# Changing a minibinder against a putative Ermolyevavirinae hydrolase

The target was a putative hydrolase from Ermolyevavirinae.

Target sequence: MKNKCTAGFARSGKDTFAGFLADKLNIDTYALAQPIKDIMCALFGWSDEHRDGSYKEIEMLYSISPETLDQAGILYNQYGLDTYEAFHDCWDKLVILFGIEIKEDDLGYCVISPRRAFQLFGTEWGRALHDDIWLEIAPKENTIITDVRFDNEAKYFSALGAEIIHIERPGFRPVTNGHASEAGVSYELVDFFIVNDKGLKELQEAANEIAKSVK

Starting binder sequence: MEKPKLVSLEITDSEVRVTQRSEEGEFERIFNKSPDDRVEVEREPDGSLQLTLRMVSGLIIGRKLWLEPQ

The two are predicted to dock like this:
């Protein structure tokens, strides 16, 4: 089955729709940020509260140990970014990127927020590898790609045969200072749009209609 | 790969039936409807059709349909 991509504004219900569609099609979801968050959470020993919860925005002192570096390197290889050895060979680049202070008891420490680490790794590190690296390592089939936010991402997946589904909730247009990146997918790139102005039942019905059209 | 191309569009009191062709063959997509639901079809400046299903429940499903080149 060709991939499906969900797009829409924050609080549009796009992730709820993606879950309904994934359940109906019996496939998984995949967020483009998933490898970034997994690798950084392994490197810094972060929990779900750091990943997506109350600590995500908070700068704190964090350490990197030989064990957490090892786990990050394993994930780096498993996601297909490069070899385990290539990751470890780039330790000096990680030190510079995150401002790591070297210590005798651990590999080092830095003061950083999880959000900042995700941004630095996703943009600075990823851009050094290849402009489209996070798109290239994403699943090619049988997956709902969540968090498609930009025209270049939509074009990339459409060229692979994916359908772009935009979920819109009237009254939840982007807040000007709240990063309108969710609004960056042009309607001419959208294959389906769903207006989510009712409840969960109607959103489920929309997912069911999208799912059942190909036997 | 290219977007699937529209083969036929059939609108009845109970369904909207879209038949398309891709590199992998022909396929159907069927949207259920009631007689009171509205179906709108408009030609877009890029040469595509915009199909909009507006259900009495309030659900709106829009779909872009690409035509065969001349």
């Amino acid at each position: 089955m060709k991939n499906k991509c969900t797009a829409g504004f924050a609080r549009s219900g796009k992730d709820t729709f993606a879950g309904f569609l994934a359940d109906k099609l019996n496939i998984d979801t995949y967020a483009l940020a998933q490898p970034i968050k997994d690798i950084m959470c392994a490197l810094f020993g972060w929990s779900d509260e750091h990943r997506d919860g109350s600590y995500k925005e908070i700068e704190m002192l964090y350490s990197i140990s030989p064990e957490t570096l090892d786990q990050a390197g394993i994930l780096y290889n498993q996601y297909g970014l490069d070899t385990y050895e290539a990751f470890h060979d780039c330790w000096d680049k990680l030190v510079i990127l995150f401002g790591i202070e070297i210590k005798e008891d651990d590999l080092g420490y830095c003061v950083i927020s999880p959000r900042r680490a995700f941004q630095l790794f996703g943009t600075e590190w990823g851009r050094a590898l290849h402009d489209d690296i996070w798109l290239e390592i994403a699943p090619k089939e049988n997956t709902i790609i969540t968090d498609v936010r930009f025209d270049n991402e939509a074009k990339y997946f459409s060229a692979l045969g994916a359908e772009i589904i935009h979920i819109e909730r009237p009254g939840f247009r982007p807040v000007t200072n709240g990063h309108a990146s969710e609004a960056g997918v042009s309607y001419e790139l959208v294959d389906f749009f769903i207006v989510n102005d009712k409840g969960l039942k109607e959103l489920q019905e929309a997912a069911n209609e999208i799912a059942k059209s190909v036997k | 790969m290219e977007k699937p191309k529209l083969v036929s569009l059939e609108i009845t009191d109970s369904e909207v039936r879209v038949t398309q062709r891709s590199e992998e063959g022909e396929f159907e997509r069927i949207f259920n409807k009631s007689p009171d639901d509205r179906v709108e079809v408009e030609r877009e400046p890029d040469g595509s059709l915009q199909l909009t299903l507006r259900m009495v429940s309030g659900l709106i499903i829009g779909r872009k349909l690409w035509l065969e080149p001349q």

Every structure and every effect on binding described here was computed rather than measured.

## Trial 1: K64R

In silico, the K64R variant's affinity improved over the starting design, making it the current lead. On binder strand 6, both lysine and arginine formed a backbone-to-backbone hydrogen bond with target Asp191, but packing shifted from target Glu188 to Tyr187. Elsewhere, binder Asn32 gained a hydrogen bond to target Lys212, while binder Arg54 came near the similarly charged target Arg173. The benefit may have come from these combined adjustments rather than the new side chain alone.

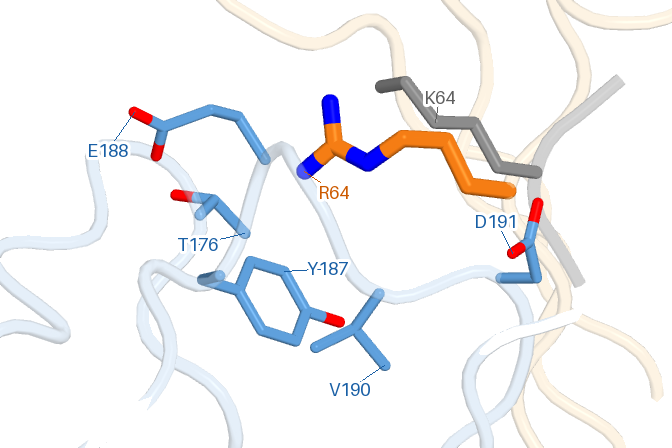
K64R near target Tyr187, Glu188 and Asp191, with the old side chain gray, the new one orange and target residues blue. Throughout, dashed lines are the polar contacts of just the one model drawn; some don't hold up in repeat predictions, and the text doesn't count them.

## Trial 2: M55R

The M55R variant was predicted to bind the target about equally well, so the current lead stayed. Met55, on binder strand 5, had only grazed target Glu209, whereas arginine formed salt bridges with Glu205 and Glu209 on a target helix. Binder Asn32 lost its hydrogen bond to target Lys212. That loss, or the cost of stripping water from charged groups, may have offset the new attraction.

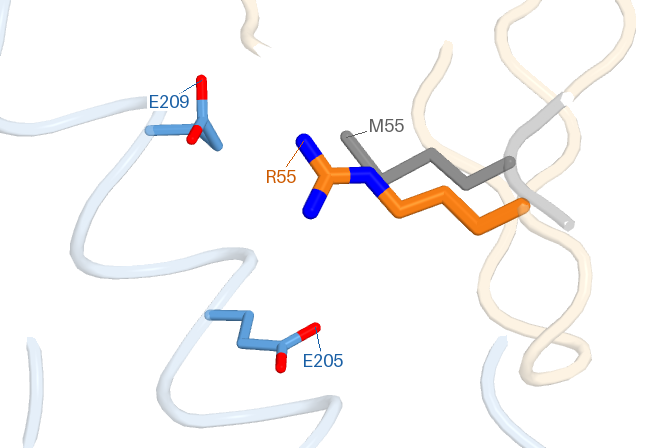
M55R beside target Glu205 and Glu209.

## Trial 3: E28I+P45Q+W66R

E28I+P45Q+W66R was predicted to impair binding severely and was dropped. Binder loop residue Trp66 had rested against target Asp191, while binder Glu28 and Pro45 had made only marginal contact. The variant could not be placed reliably on the target, so there were no new contacts to interpret, and no single change could be blamed.

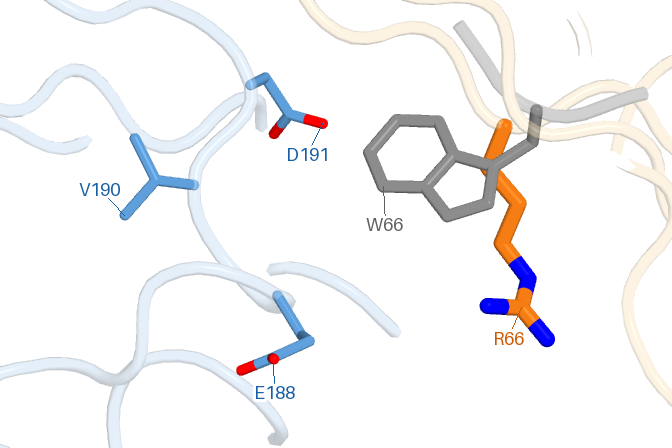
W66R with target Glu188, Val190 and Asp191.

## Trial 4: F31Y

The F31Y variant's computed affinity declined relative to the current lead, and phenylalanine stayed. On binder strand 3, Phe31 had packed against target Phe192, whereas tyrosine lay against target Glu209. The hydrogen bond from binder Asn32 to target Lys212 disappeared, as did the close approach of binder Arg54 to target Arg173. The added hydroxyl may have drawn the ring away from a favorable aromatic partner.

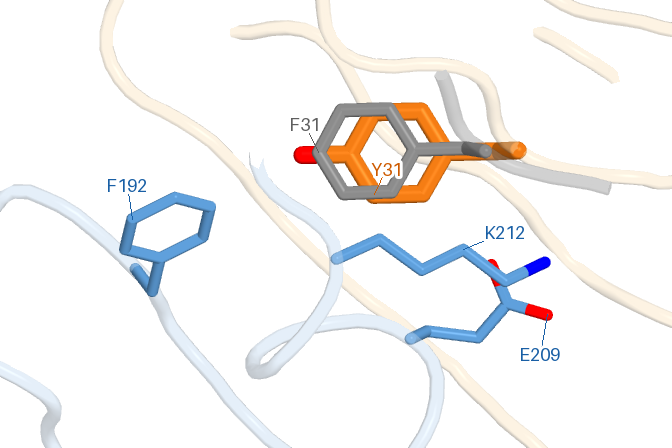
F31Y among target Phe192, Glu209 and Lys212.

## Trial 5: G62W

The G62W variant was predicted to bind less well and was set aside. Tryptophan kept the backbone hydrogen bond between binder strand 6 and target Phe193 and added packing against that residue. However, binder Asn32 lost its bond to target Lys212, and binder Arg54 moved away from target Arg173. Fitting a large ring where glycine had been may have shifted the binder unfavorably.

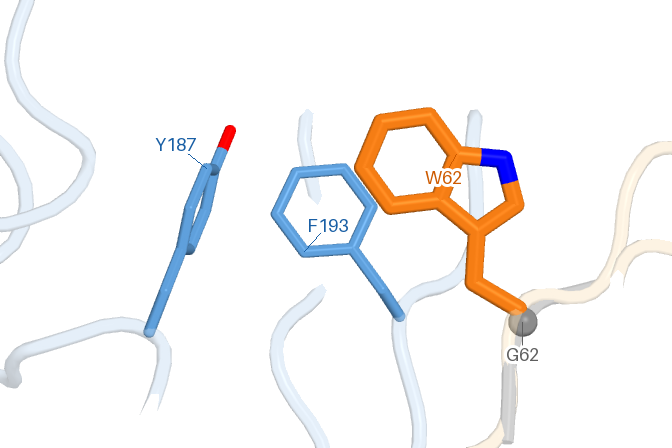
G62W near target Tyr187 and Phe193.

## Trial 6: E44R

E44R improved predicted binding and joined K64R in the current lead. Glu44, on binder strand 4, had rested against target Thr176, while arginine only brushed target Tyr187 and Glu188. Binder Arg64 gained a hydrogen bond to the backbone of target Glu188, binder Arg54 no longer sat near target Arg173, and binder Trp66 lost its packing against target Asp191. The gain may therefore have been indirect, perhaps helped by positive charge near the target's acidic Glu188.

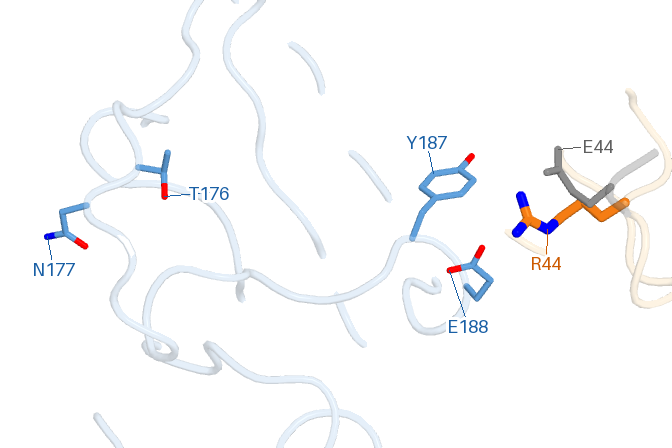
E44R with target Thr176, Asn177, Tyr187 and Glu188.

## Trial 7: K3L+R44T+L59R

The modelled affinity of K3L+R44T+L59R fell far below that of the current lead, which was retained. Binder Lys3 had formed a salt bridge with target Asp191, binder Leu59 had packed against Glu205 and Ala206 of the target helix, and binder Arg44 had made only light contact. No dependable arrangement emerged for the variant. Removing a salt bridge and putting charge into a packing site were both plausible causes, but they could not be separated.

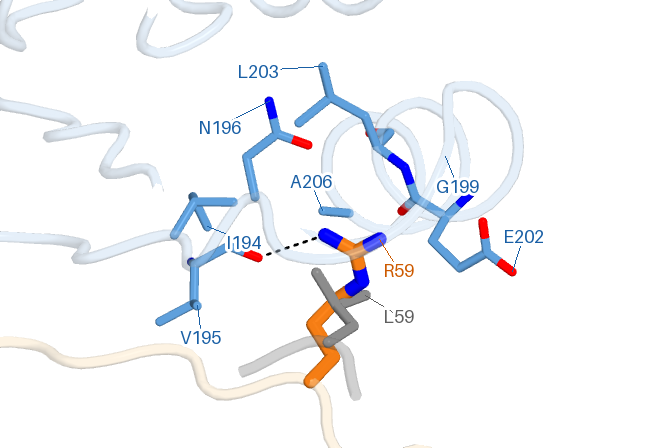
L59R near target Ile194, Asn196, Glu202 and Ala206.

## Trial 8: T12S+S14D+Q50A

The T12S+S14D+Q50A variant was expected to bind more weakly and was not kept. Binder loop positions 12 and 14 had no consistent target contact before or after. Gln50, on binder strand 5, had packed against target Phe193, whereas the shorter alanine merely skimmed target Tyr187. Lost packing was the most visible explanation, although the loop changes could have acted through the binder's fold.

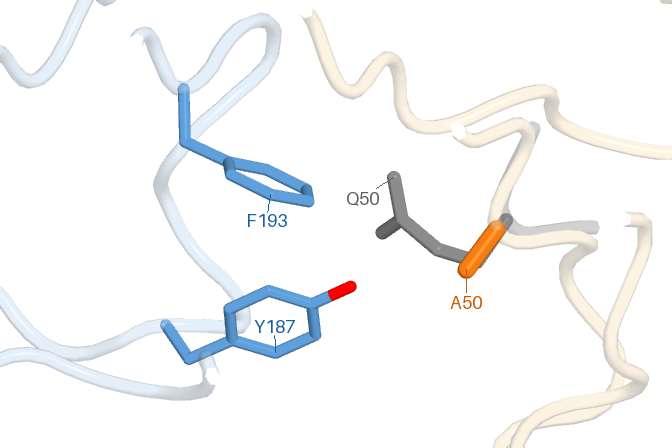
Q50A beside target Tyr187 and Phe193.

## Trial 9: F31Y

F31Y, now in a design carrying E44R, again impaired predicted binding and was discarded. Binder Phe31 had packed against target Phe192 and Glu209, but tyrosine scarcely reached either. The same outcome in two backgrounds suggested that this site suited a plain aromatic ring better than one with a polar tip.

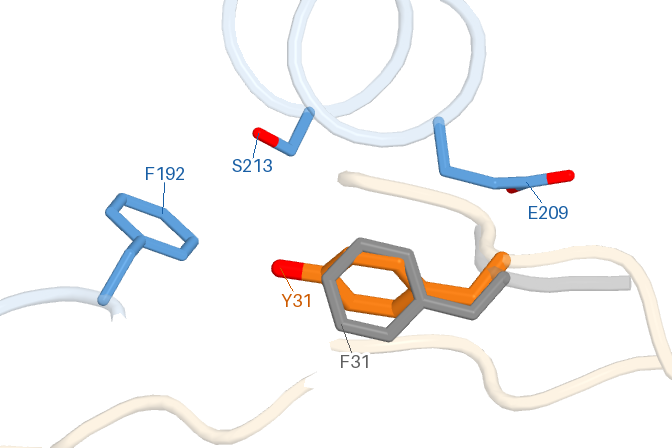
F31Y with target Phe192, Glu209 and Ser213.

## Trial 10: R64G

In silico, the R64G variant's affinity was on par with the current lead, which kept Arg64. Glycine preserved the backbone bond to target Asp191 but gave up arginine's contacts with target Tyr187 and Glu188. Binder Arg44 took over those partners, and binder Lys3 gained a hydrogen bond to the backbone of target Leu189. Meanwhile, binder Met1 lost packing against target Lys2, and binder Asn32 lost its backbone bond to target Glu209. Neighbors apparently could compensate for the missing side chain.

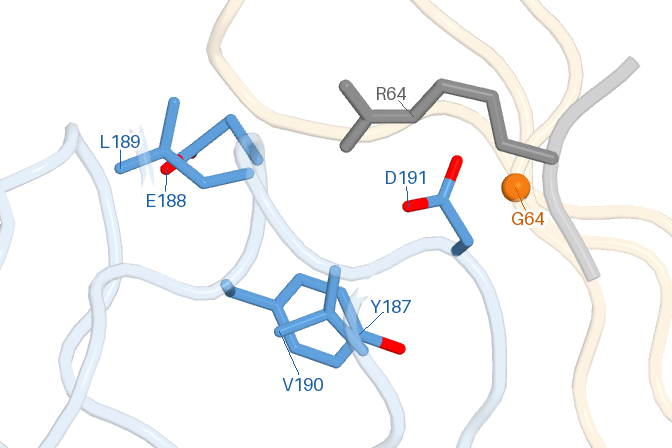
R64G alongside target Tyr187 through Asp191.

## Trial 11: E24S

The E24S variant bound the target worse in the predictions, so glutamate stayed. Binder loop residue Glu24 had lightly touched target Lys2, and serine made no lasting contact. Opposite charges attract even without close packing, which may explain why so peripheral a residue mattered.

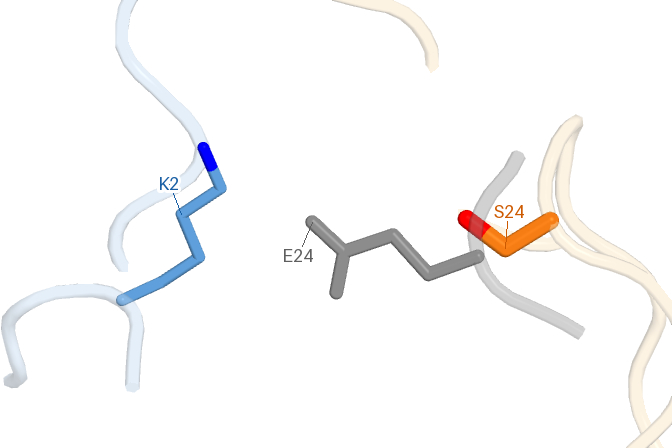
E24S near target Lys2.

## Trial 12: I60T

I60T weakened modelled binding and was not adopted. On binder strand 6, isoleucine and threonine both made a backbone hydrogen bond with target Val195 and packed against it. The contacts did not explain the decline.

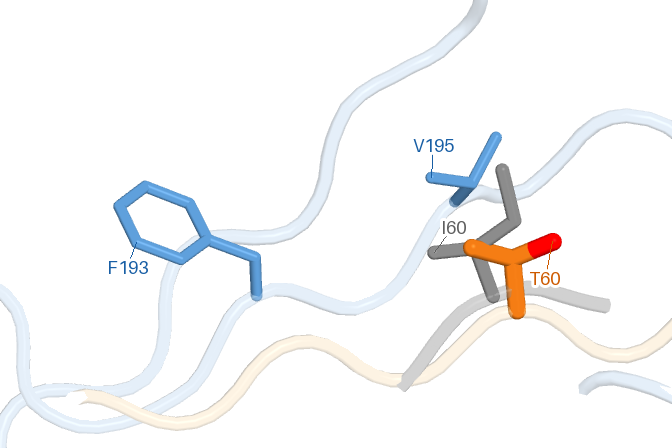
I60T beside target Phe193 and Val195.

## Trial 13: I61F

The I61F variant's computed affinity dropped sharply, leaving the current lead in place. Binder Ile61 had packed against Ile194 on a target strand and Glu209 on the target helix. With phenylalanine, no trustworthy bound structure was obtained. The space between strand and helix may have been too tight for a rigid ring.

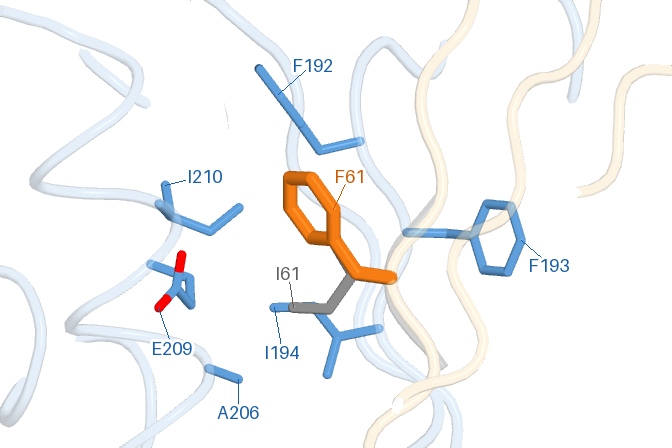
I61F among target Phe192, Ile194, Ala206, Glu209 and Ile210.

## Trial 14: V16I+N32S+R63Q

The V16I+N32S+R63Q variant was predicted to bind far better and became the current lead. On binder strand 3, Ser32 kept asparagine's backbone hydrogen bond to target Glu209 and added a hydrogen bond to target Lys212. Binder Gln63 packed against target Phe192 as arginine had, and binder position 16 remained without stable target contact. The new bond, the removal of charge beside a hydrophobic ring, or better packing within the binder could each have helped, but none was tested alone.

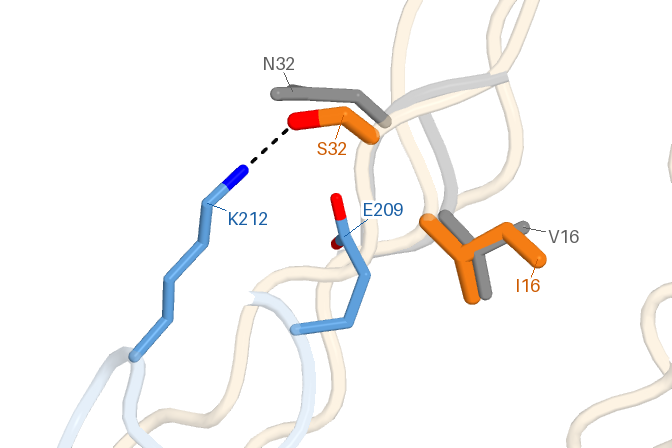
N32S and V16I, shown with target Glu209 and Lys212.

## Trial 15: S57N

S57N made essentially no difference to predicted binding and was not carried forward. Binder loop residue Ser57 had only grazed target Lys198 and Glu202, while asparagine formed a hydrogen bond with target Glu205. That bond may simply have replaced comparable bonds to water.

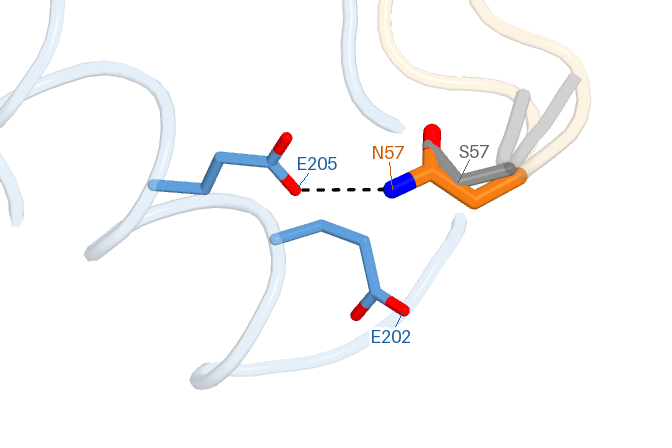
S57N near target Glu202 and Glu205.

## Trial 16: I60Q

The I60Q variant's modelled affinity roughly matched that of the current lead, and isoleucine stayed. Glutamine preserved both the backbone bond and the packing with target Val195. Since glutamine was tolerated where threonine had not been, polarity alone seemed an unlikely problem. Side-chain reach may have mattered more.

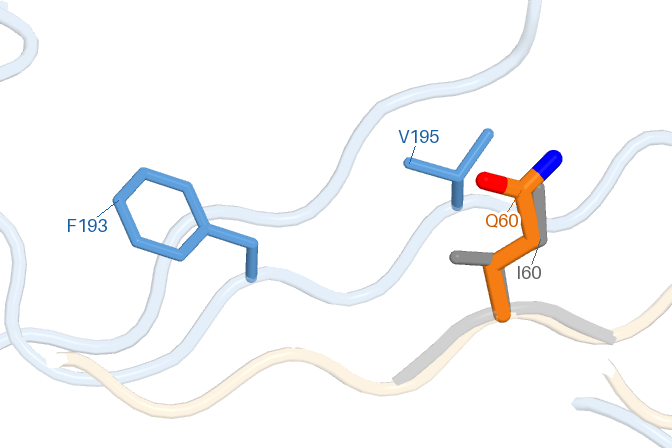
I60Q beside target Phe193 and Val195.

## Trial 17: E28P+S32V+L59F

The E28P+S32V+L59F variant was predicted to bind far worse and was rejected. Binder Pro28 and Phe27 gained packing against target Val214, but binder Val32 lost serine's hydrogen bonds to target Glu209 and Lys212. Binder Phe59 lay against target Glu202 instead of Asn196, Glu205 and Ala206, and binder Ile61 lost its packing against target Glu209. The hold on the target helix appeared to loosen, and proline may have distorted binder strand 3, though the individual effects were unresolved.

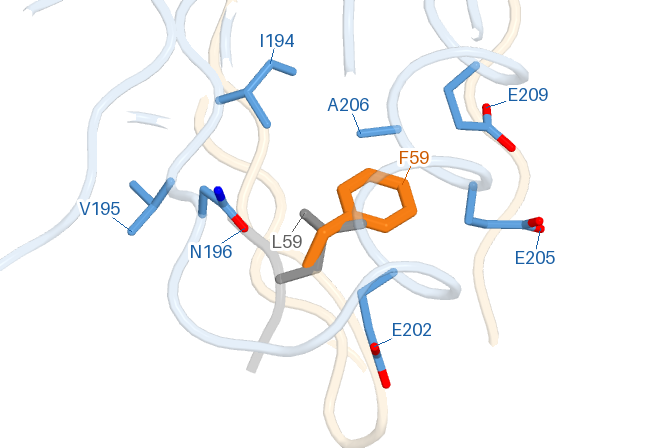
L59F with target Asn196, Glu202, Glu205 and Ala206.

## Trial 18: R29K+S57N+I60F

R29K+S57N+I60F greatly impaired computed binding and was not kept. Binder Lys29 retained arginine's salt bridge to target Glu163 and its packing against target Phe192 and Ser213. It avoided the like charge of target Lys4 but lost a hydrogen bond to the backbone of target Ile210. Binder Phe60 still touched target Val195 but lost their backbone bond, and binder Leu59 and Ile61 lost packing against target Asn196 and Ala206, respectively. Binder Asn57 again bonded to target Glu205. Because S57N alone had been neutral, suspicion fell on the other two changes.

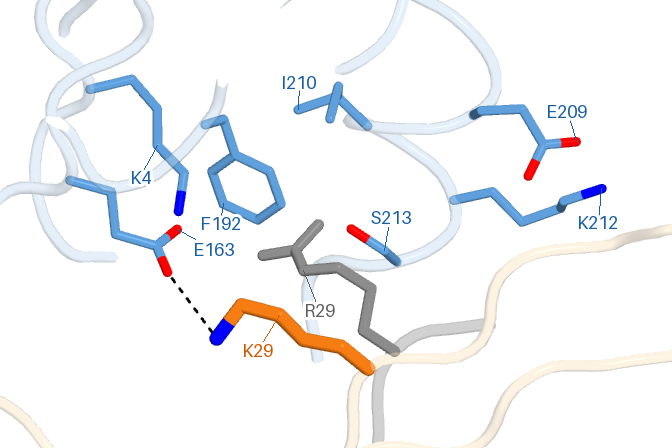
R29K among target Lys4, Glu163, Phe192, Ile210 and Ser213.

## The final design and what the target wanted

The best design came from trial 14 and carried V16I+N32S+E44R+R63Q+K64R. It was predicted to bind far better than the starting design, with a confidently modelled interface.

Final binder sequence: MEKPKLVSLEITDSEIRVTQRSEEGEFERIFSKSPDDRVEVERRPDGSLQLTLRMVSGLIIGQRLWLEPQ

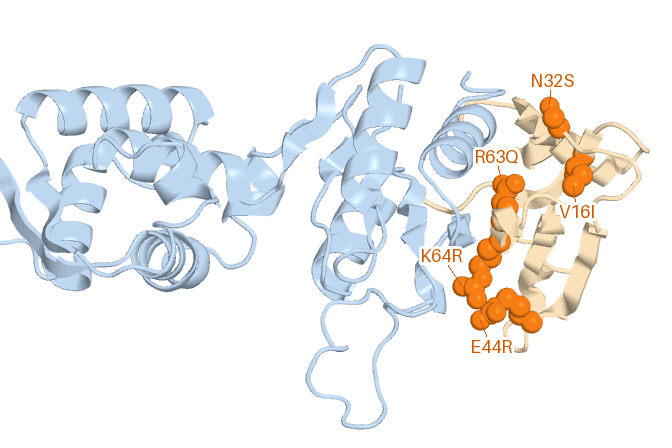
The whole final complex, with the target pale blue, the binder pale orange and side chains that differ from the start as orange spheres.

The predictions favored a binder strand paired with the target's backbone, joining binder positions 60, 62 and 64 to target Val195, Phe193 and Asp191. Isoleucine or glutamine suited position 60, and glycine was preferred to tryptophan at 62. Arginine outperformed lysine at 64, although glycine served about as well once binder Arg44, itself a favorable change, was present.

Around that strand, the favored designs set aliphatic binder Leu59 and Ile61 against the target helix, binder Phe31 and Gln63 against target Phe192, and binder Gln50 against target Phe193. They also placed a small hydrogen-bonding residue, binder Ser32, by target Glu209 and Lys212, and paired the charges of binder Lys3, Glu24 and Arg29 with target Asp191, Lys2 and Glu163. Support for binder positions 3, 29, 32, 50, 59 and 63 was less certain, since they changed only in combinations.

The predictions argued against tyrosine at binder position 31, threonine at 60, bulky rings at 61 or 62, and loss of the negative charge at 24. Extra polar contacts from 55 or 57 brought no clear gain. Overall, they favored preserving the strand pairing and its close packing while adjusting the polar residues around it.